User: The target is an RNase H-like HicB family nuclease from Glycomyces.

Target sequence: MKAYTAIVGPKDGEWFPVEVPEVPGVFTQGRDLAEVEEMAREAVSLMTDIPIAEVAIRIEDHRYQAA

Starting antibody Fv: VH: EVQLVQSGAEVKKPGESLKISCKGSGYSFSKFWIGWVRQMPGKGLEWMGMIYPSYSVTRYSPSFQGQVTISADKSITTAYLQWSSLKASDTAMYYCARFNFHYVGIYFDPWGQGTLVTVSS VL: DIVMTQTPLSSPVTLGQPASISCRSSQSLLASNGNNGLSWLQQRPGQPPRLLIYKASKRASGVPDRFSGSGAGTDFTLKISRVEAEDVGVYYCMQLRRLPATFGGGTKVEIK

Structure prediction before any mutation:
């Protein structure tokens, strides 16, 4: 199981932007932290070909920080 | 409305360079991947690659890696597809499409209108 | 690479009758979270591709409800319940479960 960091930024419209800096090109979005974790896992799996079940996500919550 | 508007048709000779464009409007251009798709005359669709403009991060199909360059200029909301030396086999219609990657789905929408590139002696 | 196989190659249909298009993938498109990475595109004559269905069964905005998608894993179907003249064109399935993204060979729907 590989661990990845999902950095969650302030809301843009109805979506919280998400990036995973350990993997180039992993950028997605979710409406809450549950969607963020799921989308980060899917995006890492797509970009790395690692099975979703083997992707661990740690949330780094910046939703309410000044940009 | 979200739109992708491509540059006009091109007629070229083998060995010439070419850069075609795809201008996005109606959305946050730099926050979505833009993909390029080839359709050779009378044939199906082939994904060439895509770019995330905010960081200029690219992913290429292995079939097109080293054959084309995908780039973007986020200040004018435009993505590019570029050849350093065209071949007759590059004759095709080229589409750009916006990649959507969020909880409700993963898909390409909208698509640009296409740019016909003709390469002949 | 995931190979996408479409059948039939051509589907001549009487106006107002149903059409059914099959797409099969060489690997499962189902993620462990239950999402299928399968889209259906319509390309009318002389036009760019248009998104019809994503996530195997979800209609894109503005797509009439006579279009429906079904299936999971490796076998997927696009149905047009009642073909209209505007439905003439080529239909492609496309997978986004793994890069590179790949397309089926297309199915031409035409009025006979």

All structures and binding effects here are computed, not measured. Numbering is sequential along each chain; H: and L: mark the antibody's heavy and light chains, and target residues have no prefix.

Design 1 is H:N100->Y + H:Y103->F. H:N100 has no stable contact, while H:Y103 rests against W15, E35, E38 and M39. Verdict?

Model: Predicted detrimental relative to the start. No reliable pose emerges, so neither substitution can be singled out.

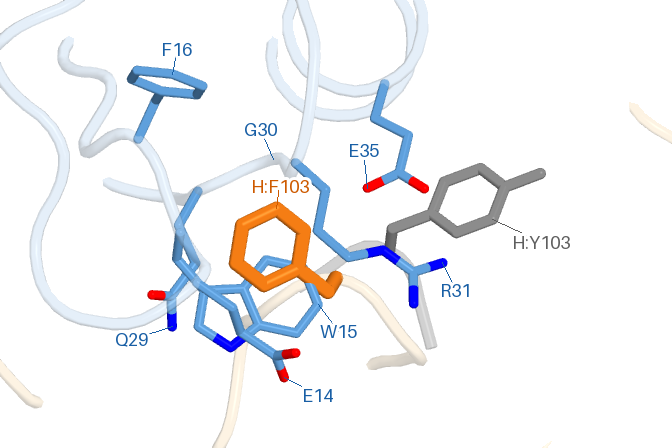
H:Y103->F near W15, Q29 and E35, with the old side chain gray, the new one orange and target residues blue. Dashes in these pictures mark polar contacts in a single prediction; some don't hold up in repeat predictions, and the text doesn't count them.

User: Design 2 is H:F101->Y + L:N35->R. H:F101 contacts M39, A43 and L46, and its backbone hydrogen-bonds to T28; L:N35 grazes E38 and E42. Does affinity rise?

Model: No, predicted affinity is about unchanged. H:Y101 keeps those contacts and hydrogen-bonds to the A43 backbone, while L:R35 meets M39 and forms a salt bridge with E42. Both seem to fit, without net benefit.

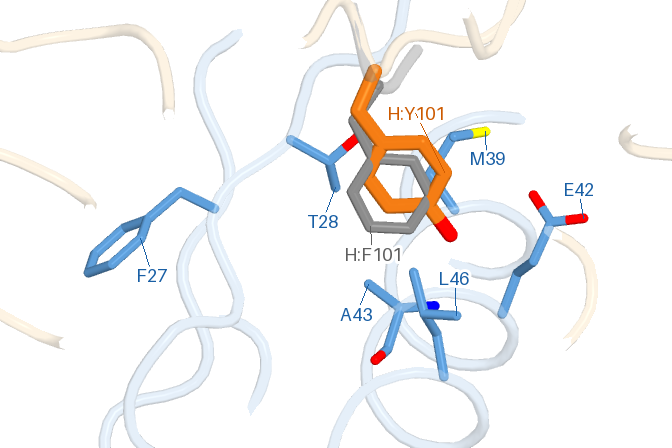
H:F101->Y near T28, M39, A43 and L46.

User: Design 3 is H:H102->I + L:R97->Y. H:H102 lies against Q29, and L:R97 brushes S45, L46 and I52. Is this predicted to bind better?

Model: No, predicted worse. The complex is too uncertain to show why.

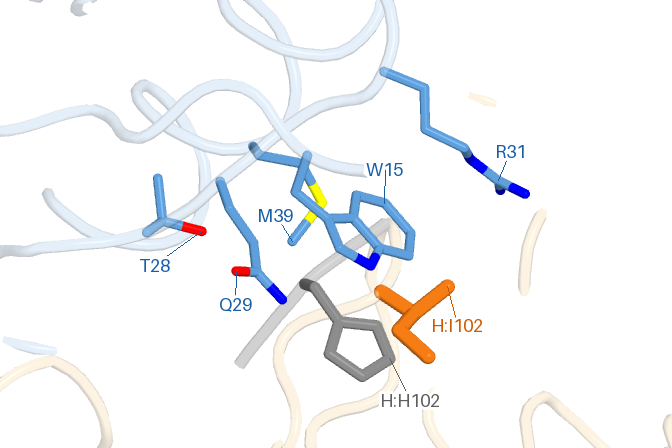
H:H102->I near T28, Q29 and M39.

User: Design 4 is H:W33->Y + H:Y103->G + L:L99->A. H:W33 touches G25 and M47, H:Y103 the W15 patch, and L:L99 both L46 and M47. Verdict?

Model: Detrimental in the prediction, with no dependable pose. All three side chains shrink, so lost hydrophobic packing is a plausible cause.

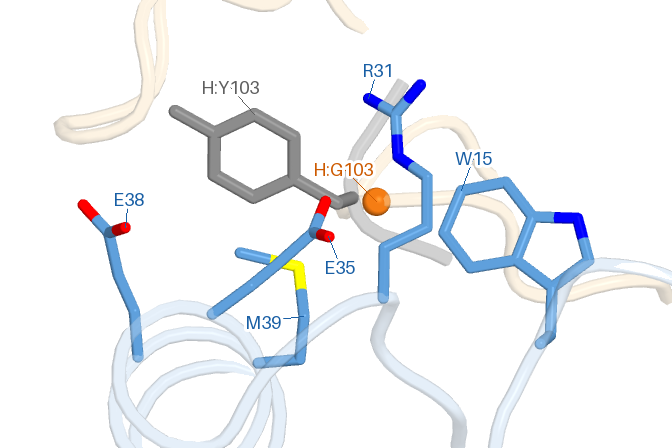
H:Y103->G near W15, E35, E38 and M39.

User: Design 5 is H:V104->I + L:S32->W + L:N33->K. H:V104 grazes W15, L:S32 contacts I52, and L:N33 hydrogen-bonds to E42. Is there an affinity gain?

Model: No, computed affinity stays similar. H:I104 settles against W15, L:W32 spreads over E38, R41, E42 and I52, and L:K33 meets E38. The added packing may be offset by the lost E42 bond.

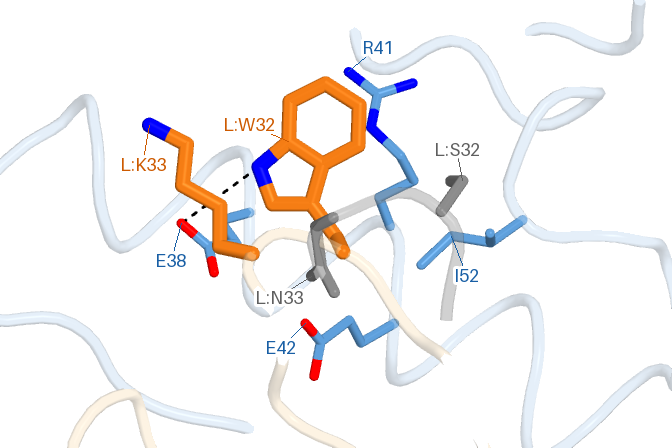
L:S32->W + L:N33->K near E38, R41, E42 and I52.

User: Design 6 is L:L96->Q + L:L99->S. L:L96 skims L46, while L:L99 sits against L46 and M47. Is this the better binder?

Model: No, predicted worse, and its placement is unresolved. Polar side chains probably suit this hydrophobic patch less well than leucines.

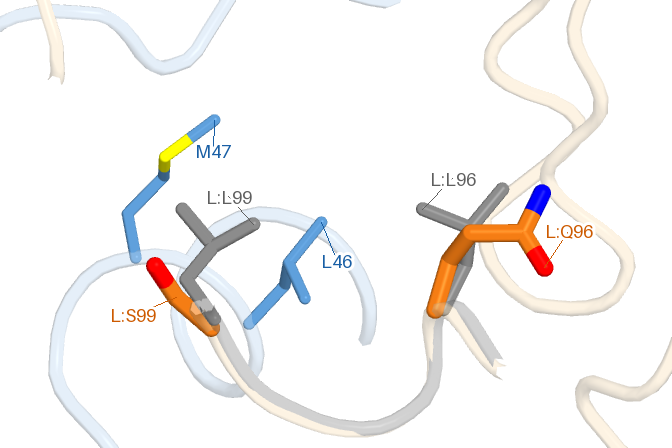
L:L96->Q + L:L99->S near L46 and M47.

User: Design 7 is H:Y55->M + L:L99->M. H:Y55 hydrogen-bonds to E19 and leans on F27; L:L99 covers L46 and M47. Verdict?

Model: Predicted neutral. H:M55 moves to P24, and L:M99 keeps L46 while its backbone bonds to D49. H:F101 loses its T28 bond and H:Y103 some packing, but new contacts with P24, V26 and M47 may compensate.

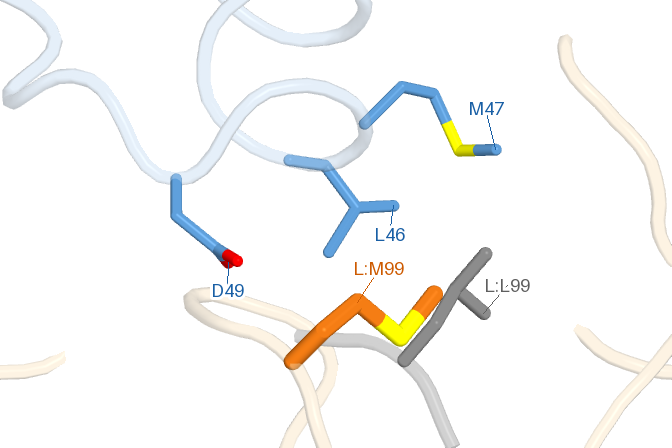
L:L99->M near L46, M47 and D49.

User: Design 8 is H:Y55->W + L:N33->I, replacing the hydrogen-bond partners of E19 and E42, respectively. Does affinity improve?

Model: No, modelled affinity is much the same. H:W55 contacts V23 and P24, L:I33 contacts E38, and H:F101 again loses its T28 bond. These hydrogen bonds appear replaceable here. The start remains the running best.

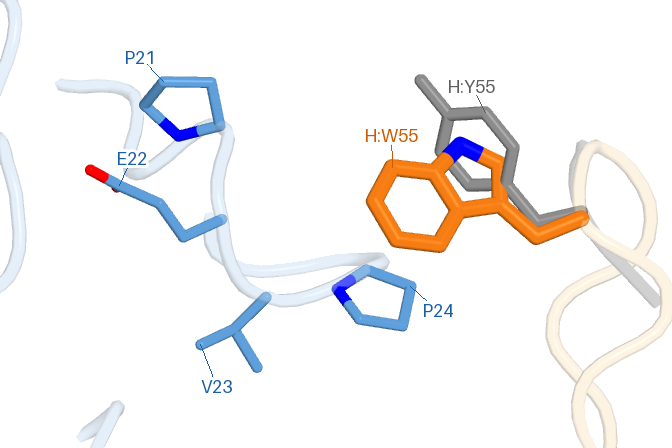
H:Y55->W near V23 and P24.

User: Design 9 is H:H102->L + H:V104->R + L:N33->K. The old residues respectively contact Q29, brush W15 and bond to E42. Is this predicted to bind better?

Model: Yes, predicted better, and all three substitutions enter the running best. H:L102 only grazes Q29 and M39, H:R104 has no persistent contact, and L:K33 touches E38. These contacts don't explain the gain. Added positive charge may complement the acidic E35, E38 and E42, though L:N33->K also appears in the neutral design 5.

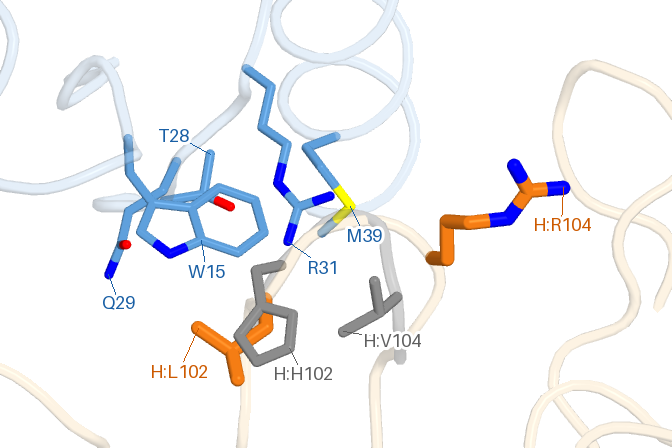
H:H102->L + H:V104->R near W15, Q29 and M39.

User: Design 10 is L:R97->L + L:R98->W. In the running best, L:R97 hydrogen-bonds to S45, and L:R98 holds D49 through a salt bridge and a hydrogen bond. Verdict?

Model: Predicted strongly detrimental, with no trustworthy pose. Losing both arginines' charge and polar contacts is a likely cause.

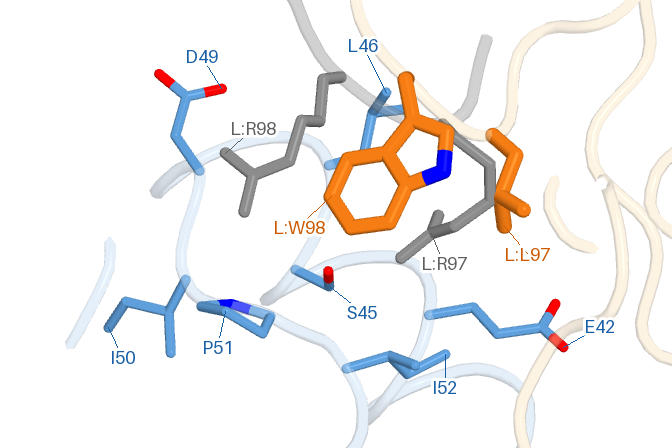
L:R97->L + L:R98->W near S45, D49 and I52.

User: Design 11 is H:Y52->D + H:F99->Y + H:L102->P. H:Y52 lies on G25 and F27, H:F99 on L46, and H:L102 skims Q29 and M39. Any affinity gain?

Model: No, predicted affinity falls sharply, and the binding mode is unclear. Aspartate may forfeit aromatic packing, or proline may distort the CDR-H3 loop.

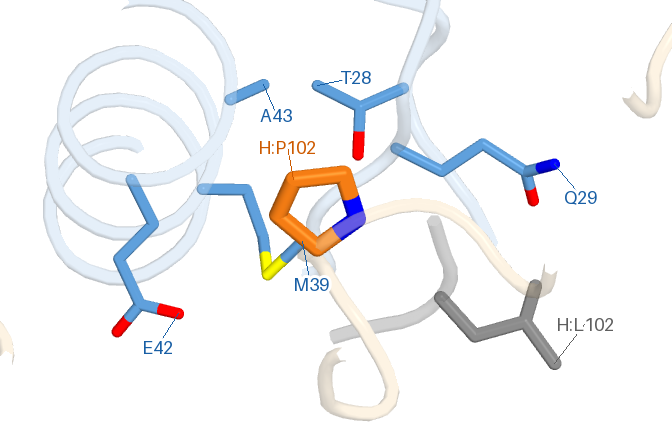
H:L102->P near T28, Q29 and M39.

User: Design 12 is H:F101->M + L:A31->L + L:A60->F. H:F101 contacts T28, A43, L46 and M47, L:A31 touches E42, and L:A60 has no regular partner. Is this the better binder?

Model: No, predicted comparable. H:M101 retains A43, M47 and the backbone bond to T28, L:L31 stays on E42, and L:F60 remains unengaged. An aromatic ring seems optional at H:101.

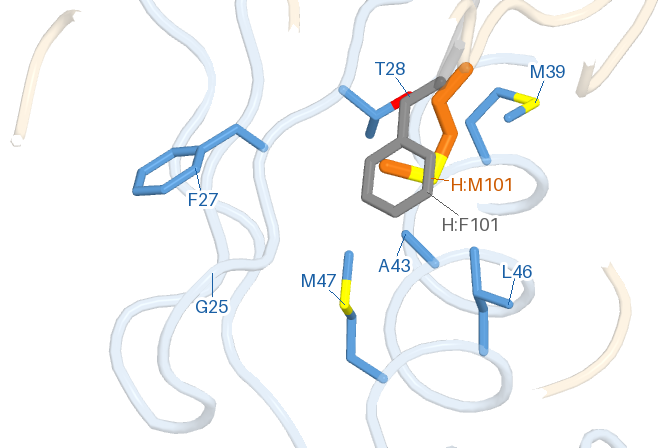
H:F101->M near T28, A43, L46 and M47.

User: Design 13 is H:Y55->K + H:F99->D + H:I106->G. H:Y55 touches F27, H:F99 touches L46, and H:I106 brushes M39 and E42. Verdict?

Model: Strongly detrimental in the prediction, without a credible pose. Aspartate beside hydrophobic L46 could be costly, and glycine could loosen the loop.

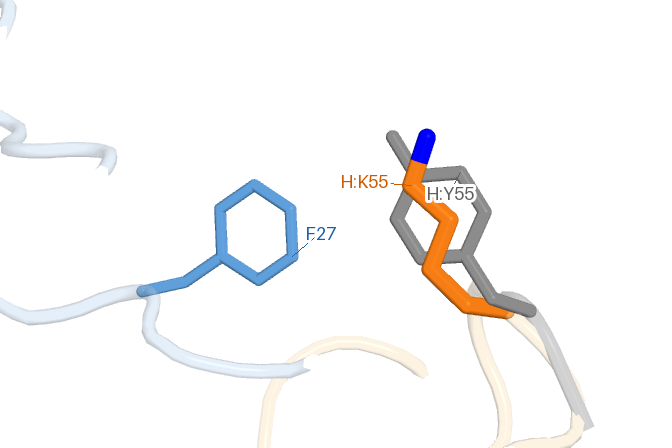
H:Y55->K near F27.

User: Design 14 is H:R59->W + H:G105->V + H:I106->M. H:R59 hydrogen-bonds to the M47 backbone, H:G105 lacks a stable contact, and H:I106 skims M39 and E42. Does affinity rise?

Model: No, computed affinity drops steeply, leaving no clear pose. Tryptophan may break the M47 bond, or valine may strain a turn that needs glycine.

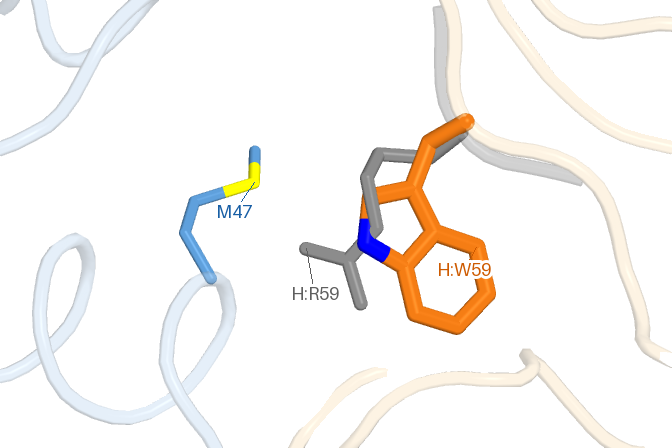
H:R59->W near M47.

User: Design 15 is H:Y103->H + L:A31->L. H:Y103 spans W15, E35, E38 and M39, and L:A31 meets E42. Is this predicted to bind better?

Model: No, predicted comparable. H:H103 keeps only W15, while L:L31 adds I52. A smaller polar ring may suffice, or the leucine may compensate.

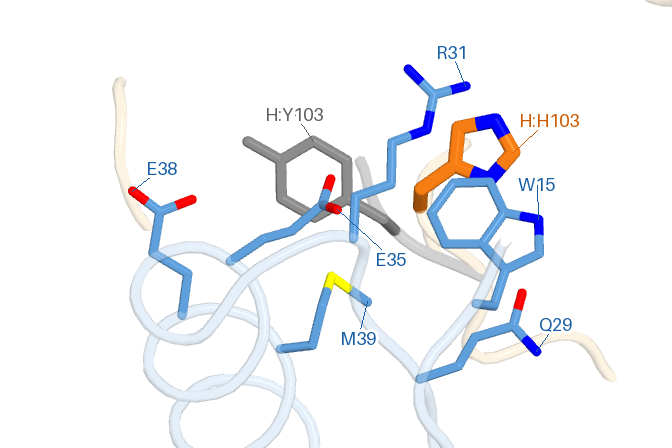
H:Y103->H near W15, E35, E38 and M39.

User: Design 16 is H:Y55->E + H:F99->L. H:Y55 rests on F27 and H:F99 on L46. Verdict?

Model: Predicted strongly beneficial, so both join the running best. H:E55 only grazes P24, and H:L99 has no lasting contact. However, H:W33 and H:Y52 now press against P24, and H:W33 hydrogen-bonds to its backbone, while H:F101 releases L46 and H:Y103 releases E35. Smaller side chains may let the heavy chain settle onto the P24 loop, but neither substitution can be credited alone.

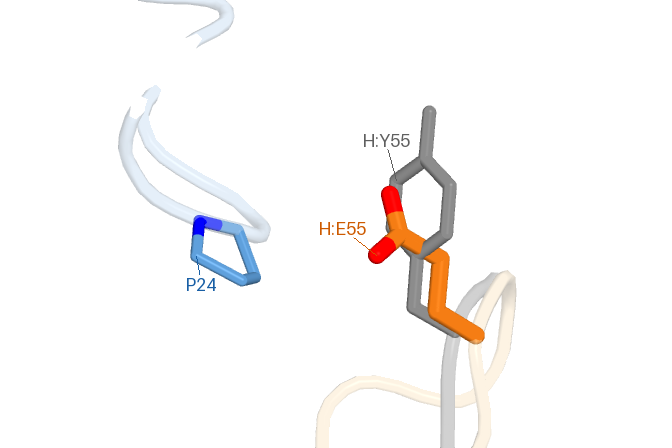
H:Y55->E near P24.

User: Design 17 is H:S28->T + L:A31->L + L:N35->S. H:S28 has no consistent contact; L:A31 and L:N35 touch E42, the latter with a hydrogen bond. Does affinity improve?

Model: No, predicted affinity is far lower. H:T28 stays unengaged, L:L31 adds I52, and L:S35 bonds to E42 but no longer packs against it. The H:R59 salt bridge to D49 and the H:Y103 backbone bond to Q29 disappear, suggesting a wider shift that a salt bridge from L:R98 to D49 doesn't offset.

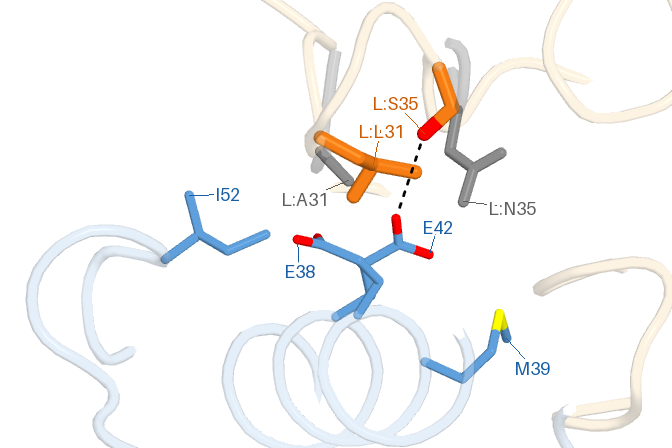
L:A31->L + L:N35->S near E38, E42 and I52.

User: Design 18 is just L:A31->L + L:N35->S, replacing the same two E42 partners. Is this the better binder?

Model: No, predicted far worse, so the drop doesn't require H:S28->T. L:L31 again reaches I52, L:S35 merely brushes E38 and E42, and the same H:R59 and H:Y103 bonds vanish. Since L:A31->L appears in the neutral designs 12 and 15, L:N35->S is the likelier cause, although those designs have a different background.

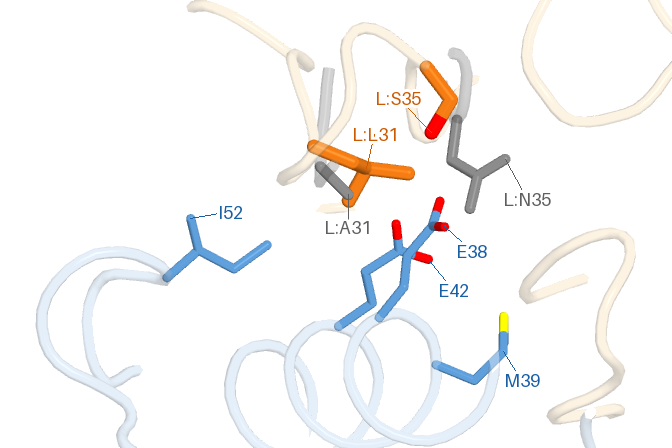
L:A31->L + L:N35->S near E38, M39, E42 and I52.

User: Which design is best overall, and what does this target want?

Model: Design 16, predicted to bind far better than the start. It carries H:Y55->E + H:F99->L + H:H102->L + H:V104->R + L:N33->K.

Its sequence: VH: EVQLVQSGAEVKKPGESLKISCKGSGYSFSKFWIGWVRQMPGKGLEWMGMIYPSESVTRYSPSFQGQVTISADKSITTAYLQWSSLKASDTAMYYCARLNFLYRGIYFDPWGQGTLVTVSS VL: DIVMTQTPLSSPVTLGQPASISCRSSQSLLASKGNNGLSWLQQRPGQPPRLLIYKASKRASGVPDRFSGSGAGTDFTLKISRVEAEDVGVYYCMQLRRLPATFGGGTKVEIK

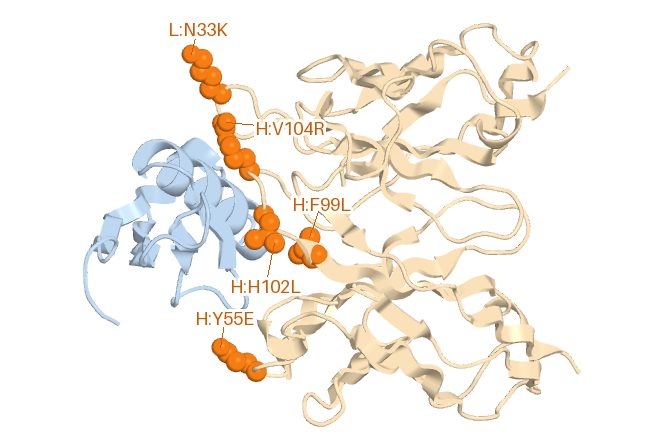
The final complex, with the target pale blue, the binder pale orange and the substituted side chains as orange spheres.

The predictions favor a hydrophobic center. Aromatic H:W33 and H:Y52 cover P24 and G25, and H:101 sits against A43, accepting phenylalanine, tyrosine or methionine. Leucine or methionine at L:99 covers L46, and tyrosine or histidine at H:103 meets W15. H:E55 and H:L99 are favored as a pair, despite making little contact themselves.

Around that center, they favor positive charges and hydrogen-bond donors. In the final model, H:R104 forms salt bridges with E35 and E38, H:R59 engages D49 and the M47 backbone, L:N35 bonds to E42, and L:R97 bonds to S45.

They disfavor combinations that put small residues at L:99, remove both L:R97 and L:R98, shorten L:N35 to serine, place aspartate at H:52 or H:99, replace H:R59 with tryptophan, or introduce proline or glycine into CDR-H3. Every design changes several residues, so these single-position preferences remain inferences.